Editing a minibinder against a lipocalin-like protein

Target, a lipocalin-like protein from Capnocytophaga: MIFMKRIFLGATAFAALLFSSCGKNDNASTDLTGAWQLESATVAGQSQILGDCDKKTVYVFTQNQLTFHEFETNRSTRNCNYDNHVETYKIEGNLIKDANDPNGKGILFSISGNTLTLTIEENGQKETLNLKKINQAQLDAILATINNGGGNNN

Starting binder: MFYIKYFLQIAFLGVDTDGYIRIRALDRAIEELAERDPDNREELERLEDELEEAIDELRALFRAARAR

Computed backbone of the complex, before any changes:
Amino acid sequence: MIFMKRIFLGATAFAALLFSSCGKNDNASTDLTGAWQLESATVAGQSQILGDCDKKTVYVFTQNQLTFHEFETNRSTRNCNYDNHVETYKIEGNLIKDANDPNGKGILFSISGNTLTLTIEENGQKETLNLKKINQAQLDAILATINNGGGNNN
Amino acid sequence: MFYIKYFLQIAFLGVDTDGYIRIRALDRAIEELAERDPDNREELERLEDELEEAIDELRALFRAARAR
């Protein structure tokens, strides 16, 4: 019966959110923390078709960590495969960057209301993700769909 | 299109973009061939196999970058 690692991580994350509104000179760009669910994508100005698994993808920002919760269709079962990883990030102007790589490209971001827009430029082409802010219950519901059994990751 | 999430990992991890560009080119080639000549199933399957290989190579680069 070993669930202590998951419990400790969850408890720590909640404490950090309680101070976000106190005494700041705010604008929309300071509200990056939270969970953001993939809603749409554009490549060179053309909207892309997202599958149901793609739309479960969520990026979670804490004060210093970015967690990628990424889903894709399993070709054999038609269920969603899941993968995650965690990076330490920092903000430089309008860029989200790897905290450990000062020469990295970074991801251009902007926030308007409950929409986060991530932009990556390559060879004059813009690739843009639009994400909607979700609450903890919505995040928990998405993560609950990760299979507890059934042979995923074999 | 679902490949765009790999570009976020590329930008964040500092991996070379050539693998992603190849994946997008293969994906486009498959879509265009499927529209233009859907009976050419052998070439479609070959391109899909090549796409899967390109994805596997990019994932290996991600693993190497995370290990640094």
């Amino acid at each position: 019966m070993i669930f202590m690692k998951r419990i400790f991580l969850g408890a720590t994350a909640f404490a950090a959110l309680l101070f976000s509104s106190c005494g700041k000179n705010d604008n929309a760009s300071t509200d990056l923390t939270g969970a953001w669910q993939l809603e749409s994508a554009t490549v060179a100005g053309q909207s892309q078709i997202l599958g149901d698994c793609d739309k479960k993808t969520v990026y979670v920002f804490t004060q210093n960590q970015l967690t990628f919760h990424e889903f894709e269709t399993n070709r054999s079962t038609r269920n969603c495969n899941y993968d995650n990883h965690v990076e330490t990030y920092k903000i430089e102007g309008n860029l989200i960057k790897d905290a450990n790589d000062p020469n990295g490209k970074g991801i251009l971001f902007s926030i308007s209301g409950n929409t986060l827009t991530l932009t990556i430029e390559e060879n004059g082409q813009k690739e843009t993700l639009n994400l909607k802010k979700i609450n903890q219950a919505q995040l928990d519901a998405i993560l609950a769909t990760i299979n507890n059994g059934g042979g995923n990751n074999n | 299109m679902f490949y765009i999430k790999y570009f976020l990992q590329i930008a964040f991890l500092g991996v070379d973009t050539d693998g992603y560009i190849r994946i997008r080119a293969l994906d486009r080639a498959i879509e265009e061939l499927a529209e233009r000549d859907p009976d050419n199933r052998e070439e479609l399957e070959r391109l899909e196999d090549e796409l899967e290989e390109a994805i596997d190579e990019l994932r290996a680069l991600f693993r190497a970058a995370r290990a640094r």

All structures and binding effects described here are predicted by computation, and none has been measured in an experiment.

Variant 1. In the starting binder, M1 rests on target I49 and L50, F2 grazes target D54 and R75, and T17 hydrogen-bonds to target E122. L8, in the first helix, sits among target Y59, F68, I107, L118 and L129. What do M1I, F2Y, L8I and T17S do together?

Result: The set is computed to be neutral, so the starting binder remains the parent sequence. Binder I8 keeps aliphatic neighbors but leaves target Y59 and F68, while I1 makes only slight contact. Binder Y2 gains a backbone hydrogen bond to target D54, and S17 retains the bond to target E122. Small gains and losses may cancel.

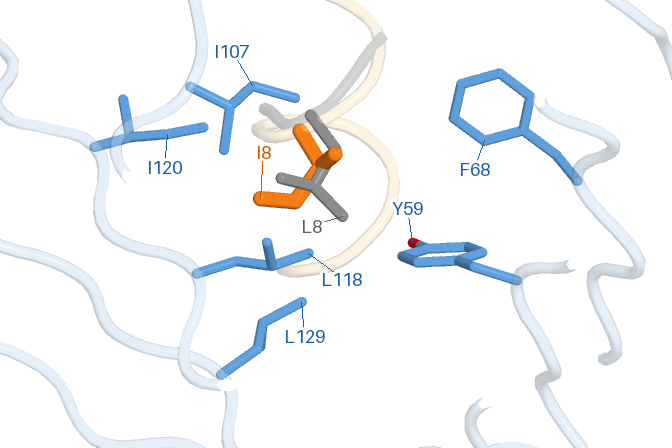
L8I beside target Y59, F68, I107 and L118, with the old side chain gray, the new one orange and target residues blue. In every panel, a dashed line is a polar contact in that particular model; the text follows the consensus of the predictions, so the two can differ.

Variant 2. Binder K5, in the first helix, lies against target E70 and hydrogen-bonds to the backbone of target F71. Binder E31, in the second helix, has no lasting contact. How do K5H and E31D fare?

Result: The pair is computed to be favorable, and both edits enter the parent sequence. H5 lies against target E70 and E72 and hydrogen-bonds to the latter. D31 forms a salt bridge with target R75, which also picks up binder D27 and I30. Either the new histidine bond or the acidic cluster around the arginine could account for the gain.

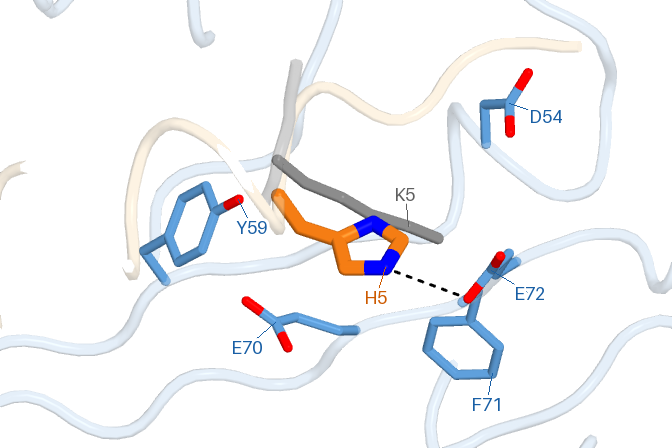
K5H with target D54, Y59, E70, F71 and E72.

Variant 3. Binder E52, in the third helix, now only brushes target N74. What follows from E52T?

Result: Predicted binding is about the same, and the edit is not kept. T52 has no steady partner, and binder I30 loses touch with target R75. Position 52 appears to contribute little in this setting.

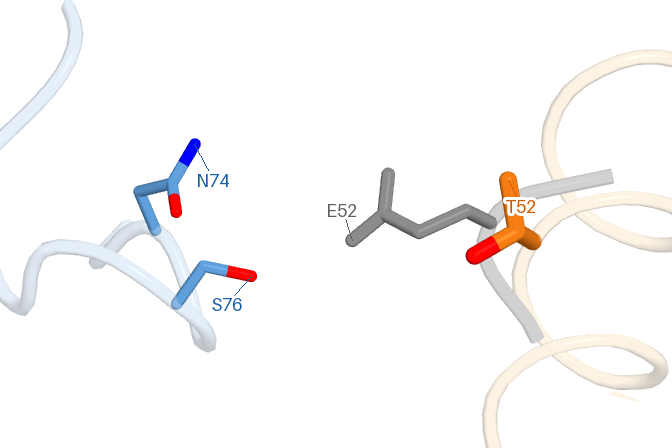
E52T near target N74 and S76.

Variant 4. Binder R59, also in the third helix, forms a salt bridge with target E72. What is the effect of R59D?

Result: This edit is computed to be unfavorable and is dropped. No reliable bound arrangement emerges, so new contacts cannot be described. A plausible cause is that aspartate removes an attraction and puts negative charge near the target's glutamate.

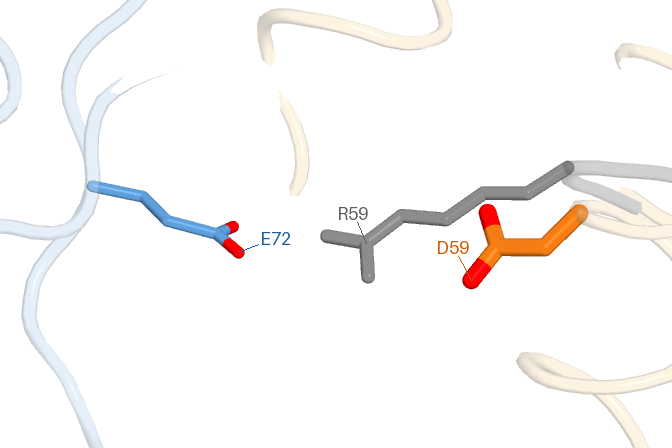
The site of R59D with target E72.

Variant 5. Binder L13, at the end of the first helix, makes glancing contact with target E87, D98 and D101. How does L13D compare with the parent sequence?

Result: L13D is computed to be unfavorable, so leucine stays. The new carboxylate sits close to those of target E87 and D98, which suggests charge repulsion. Farther along the helix, binder Y6 loses its hydrogen bond to target E72. Even a position with little direct contact can be sensitive to the charges around it.

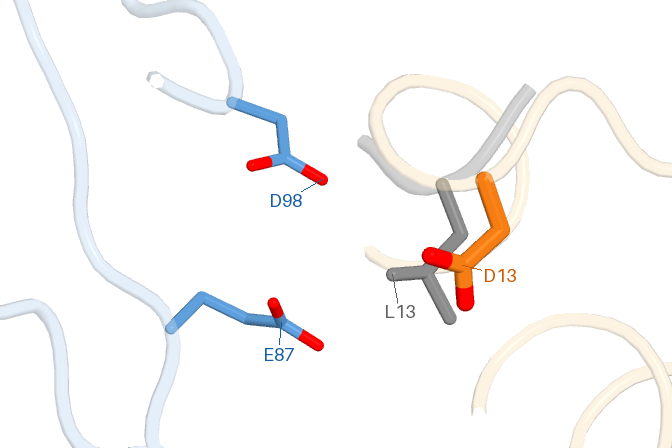
L13D beside target E87 and D98.

Variant 6. Binder Q9, in the first helix, hydrogen-bonds to target E70 and H85 and leans on the H85 side chain. What happens when Q9N shortens it by one methylene group?

Result: The shorter amide is computed to be favorable and joins the parent sequence. N9 keeps both hydrogen bonds. Binder F2, I4 and H5 gain contact with target V43, L38 and T57 respectively, although binder L8 leaves target L118. Making the same bonds with a less flexible side chain may cost less entropy and let the helix settle differently.

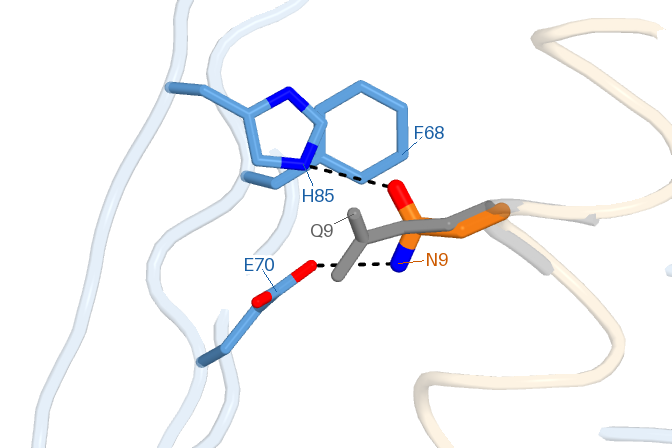
Q9N with target F68, E70 and H85.

Variant 7. In the binder's opening loop, M1 now touches target R75, and F2 lies on target A41, V43, Q48 and L50. In its second helix, T17 contacts target E122 and hydrogen-bonds to target N123, while A34 has no steady partner. What comes of M1Y, F2N, T17S and A34E?

Result: Together they are computed to be favorable, and all four are carried forward. Y1 lies against target T73 and R75, and N2 hydrogen-bonds to target D54. S17 keeps the threonine's contacts, and E34 makes no lasting ones. Binder Y3 and H5 gain hydrogen bonds to target R75 and E72 respectively. A better polar fit around the loop may be responsible, but no single edit can be credited.

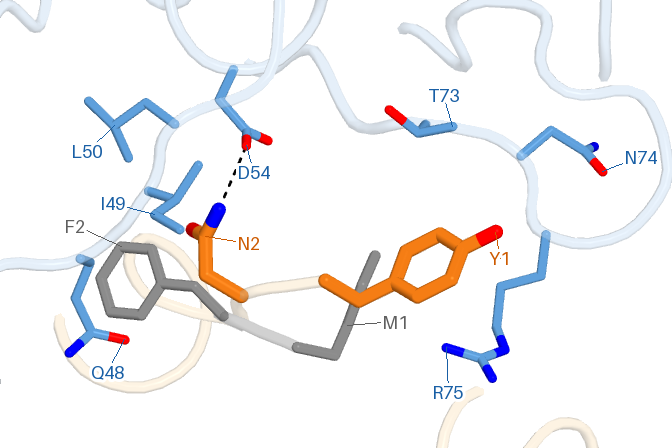
F2N and M1Y with target Q48, L50, D54, T73 and R75.

Variant 8. Binder Y3 hydrogen-bonds to target R75, and binder E48 forms a salt bridge with the same arginine. Binder L8 nestles among target Y59, F68, I107 and I120, and binder Y20 hydrogen-bonds to target E127. What do Y3M, L8A, Y20I and E48D bring about?

Result: The combination is computed to be strongly unfavorable and is discarded. The binder shifts on the target, A8 reaches only target F68, and the bonds of both tyrosines are gone, though D48 keeps the salt bridge. An underfilled hydrophobic pocket and lost hydrogen bonds are likely costs, but their shares cannot be separated.

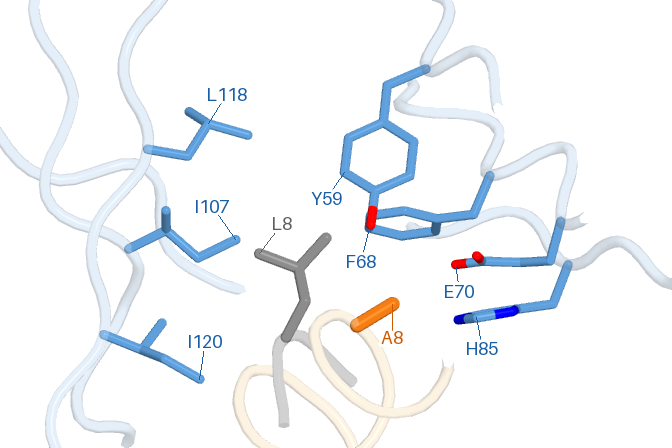
L8A among target Y59, F68, I107, L118 and I120.

Variant 9. Binder A11, in the first helix, touches target I120, and its backbone hydrogen-bonds to the backbone of target G106. What does A11R do?

Result: Arginine here is computed to be strongly unfavorable, and the parent sequence stands. R11 gains a salt bridge with target E122 and lies against target K105, G106, I107 and I120, which brings it near the lysine's positive charge. At the binder's tip, Y1 loses target R75 and N2 loses its bond to target D54. Bulk where the two backbones meet probably disturbs the fit, with repulsion perhaps adding to the cost.

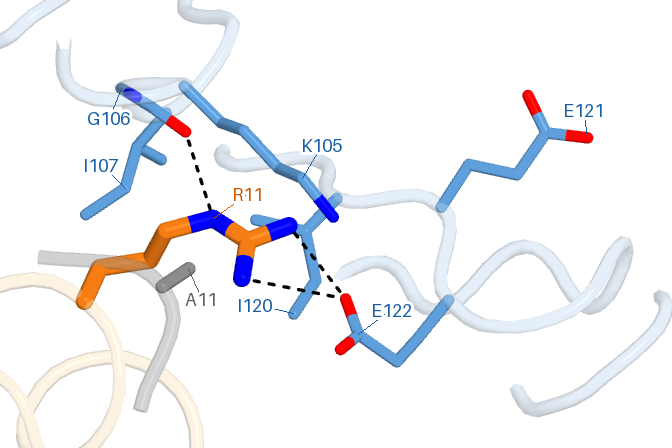
A11R with target K105, G106, I107, I120 and E122.

Variant 10. Binder G14, in the loop after the first helix, lightly touches target D101 and G104. How does the design respond to G14Y?

Result: The change is computed to be unfavorable by a wide margin, so glycine is retained. Y14 rests on target N103 and G104, and binder S17 gains a hydrogen bond to target E122. These contacts do not explain the loss. The turn may need backbone angles that glycine adopts more easily than other residues.

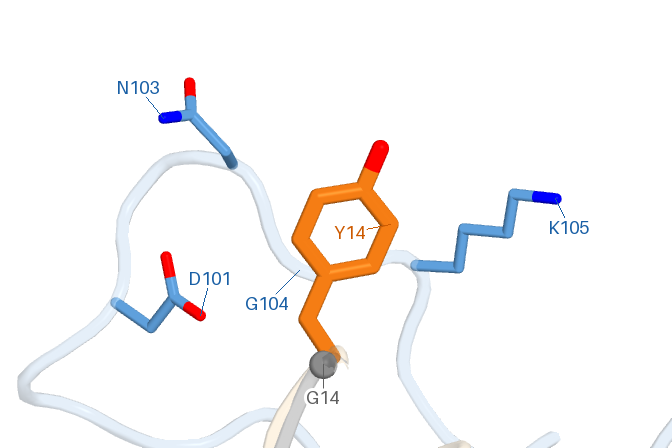
G14Y near target D101, N103, G104 and K105.

Variant 11. Binder A11 still meets target G106 and I120, while binder R59 now only skims target E72. What is expected from A11D with R59S?

Result: These edits are computed to be strongly unfavorable, and neither is kept. The binder cannot be placed with confidence. Aspartate may be too large and too costly to strip of water beside target I120, though the loss of the arginine could also contribute.

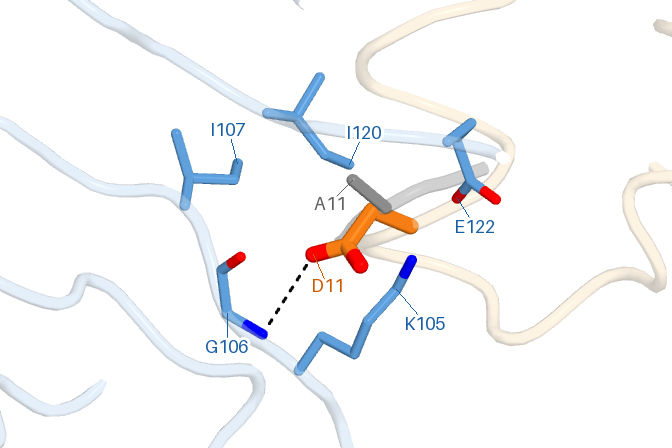
The site of A11D with target K105, G106, I107, I120 and E122.

Variant 12. A11L puts a hydrophobic side chain at the same spot by target G106 and I120, and E48D shortens the third-helix acid that pairs with target R75. How does this pair fare?

Result: It is computed to be strongly unfavorable, leaving the parent sequence unchanged. L11 touches target I107 and I120, but the backbone bond to target G106 disappears, as does the salt bridge from binder R68 to target D101. D48 keeps its own salt bridge, so leucine is the likelier cause. All three replacements of A11 are consistent with a site that has room only for a small residue.

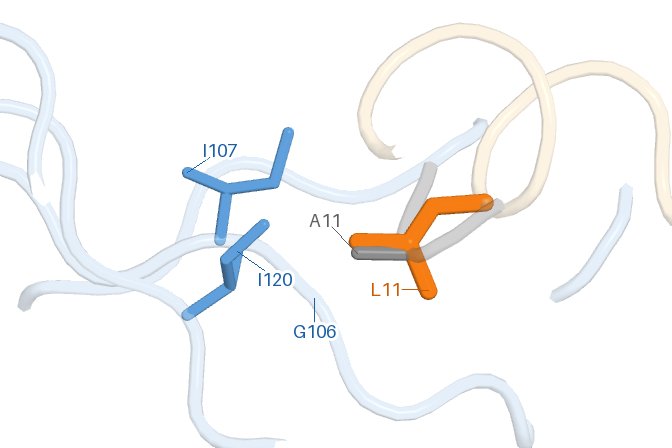
A11L beside target G106, I107 and I120.

Variant 13. Binder N2 hydrogen-bonds to target D54, and binder H5 touches target E70 and bonds to target E72. Binder L13 grazes target E87, D98 and D101, while binder A25 has no regular contact. What happens with N2Y, H5V, L13N and A25T?

Result: The variant is computed to be strongly unfavorable and is set aside. Y2 trades target D54 for target A41, V43, Q48 and L50, plus a hydrogen bond to target E127. V5 touches target E70 and E72, but its side chain cannot hydrogen-bond. N13 remains marginal, and T25 finds no steady partner. Losing the polar pairings at positions 2 and 5 may matter, as may valine's low helix propensity, but the edits are not tested separately.

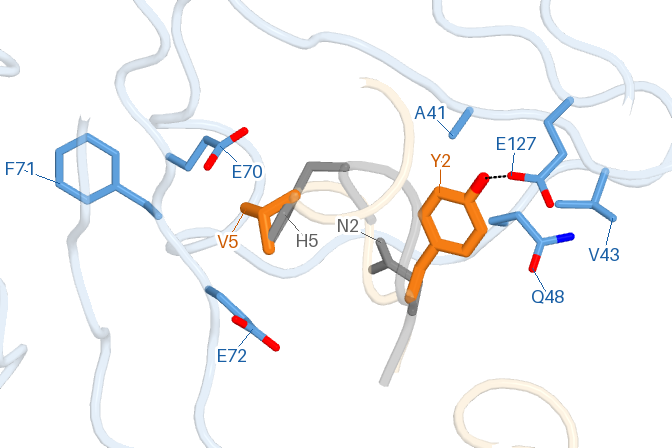
N2Y and H5V with target A41, V43, Q48, E70, E72 and E127.

Variant 14. Binder Y3, in the opening loop, hydrogen-bonds to target R75. What does removing its hydroxyl group through Y3F do?

Result: The removal is computed to be unfavorable, so tyrosine stays. F3 has no persistent contact, and binder H5 exchanges its bond to target E72 for bonds to target T57 and the F71 backbone. The hydroxyl seems to help position the loop in this parent sequence.

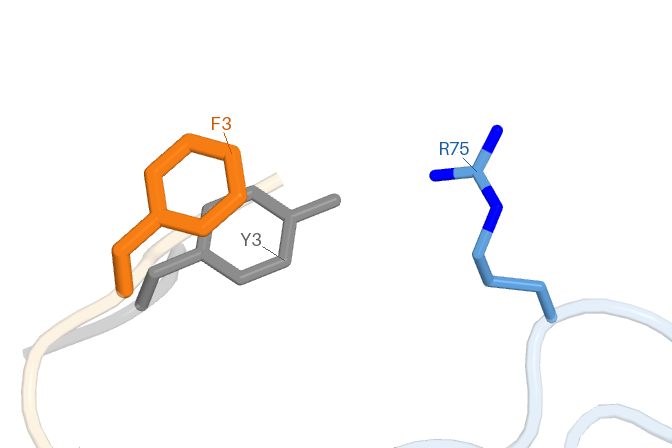
Y3F with target R75.

Variant 15. Binder L13 lies at the edge of target E87, D98 and D101, and binder Y20, in the second helix, hydrogen-bonds to target E127. What follows from L13R and Y20E?

Result: The two are computed to be strongly unfavorable and are not adopted. No trustworthy pose is available to explain this. Arginine might be expected to suit the acidic patch, whereas E20 replaces a hydrogen-bond donor with a charge that could repel target E127. That makes Y20E a plausible cause, without clearing L13R.

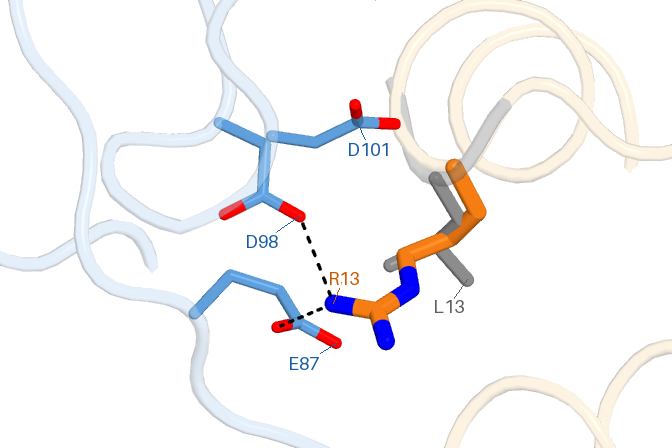
The site of L13R with target E87, D98 and D101.

Variant 16. Binder F7, in the first helix, lies across target I120, E122 and E127. What is the effect of F7N?

Result: This edit is computed to be strongly favorable and is kept. N7 rests against target E127 and hydrogen-bonds to it. The opening loop also rearranges: binder N2 and Y3 give up their hydrogen bonds, with N2 settling on target L50 and D54 and Y3 on target E72. A small amide that donates a hydrogen bond probably suits this glutamate-lined spot better than a phenyl ring does.

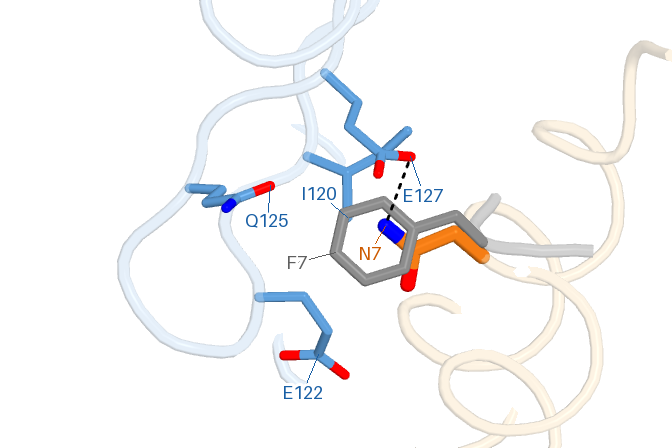
F7N with target I120, E122, Q125 and E127.

Variant 16 is the best design overall. It carries M1Y, F2N, K5H, F7N, Q9N, T17S, E31D and A34E, has a confidently modelled interface, and is predicted to bind far better than the starting binder.

Final binder: YNYIHYNLNIAFLGVDSDGYIRIRALDRAIDELEERDPDNREELERLEDELEEAIDELRALFRAARAR

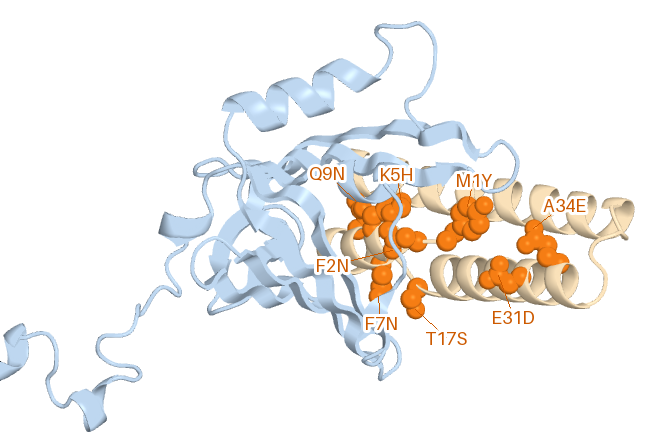
The whole final complex, with the target pale blue, the binder pale orange and side chains that differ from the start as orange spheres.

The predictions favor a first helix with two hydrophobic anchors. Binder L8 fills the pocket formed by target Y59, F68, I107, L118, I120 and L129. Binder F12, which is never edited, lies among target residues including L66, F68, Y89, I96 and I107. Around these anchors, compact polar side chains suit the target's glutamates: H5 for target E72, N7 for target E127, and N9 for target E70 and H85. Small residues are favored at binder positions 11 and 14, with alanine beside the target G106 backbone and glycine in the following loop.

Farther out, the favored design matches the target's charges. Binder D27, D31 and E34 surround target R75, while binder R24, R59, R66 and R68 pair with target E127, E72, E87 and D101 respectively. Binder Y20 adds a hydrogen bond to target E127, and tyrosine is preferred to phenylalanine at binder position 3. In the binder, the predictions argue against bulk at positions 11 and 14 and against aspartate at 13 or 59. Less certainly, since the evidence comes from combined edits, they also argue against shrinking L8 to alanine or removing the hydrogen-bonding groups of H5 and Y20.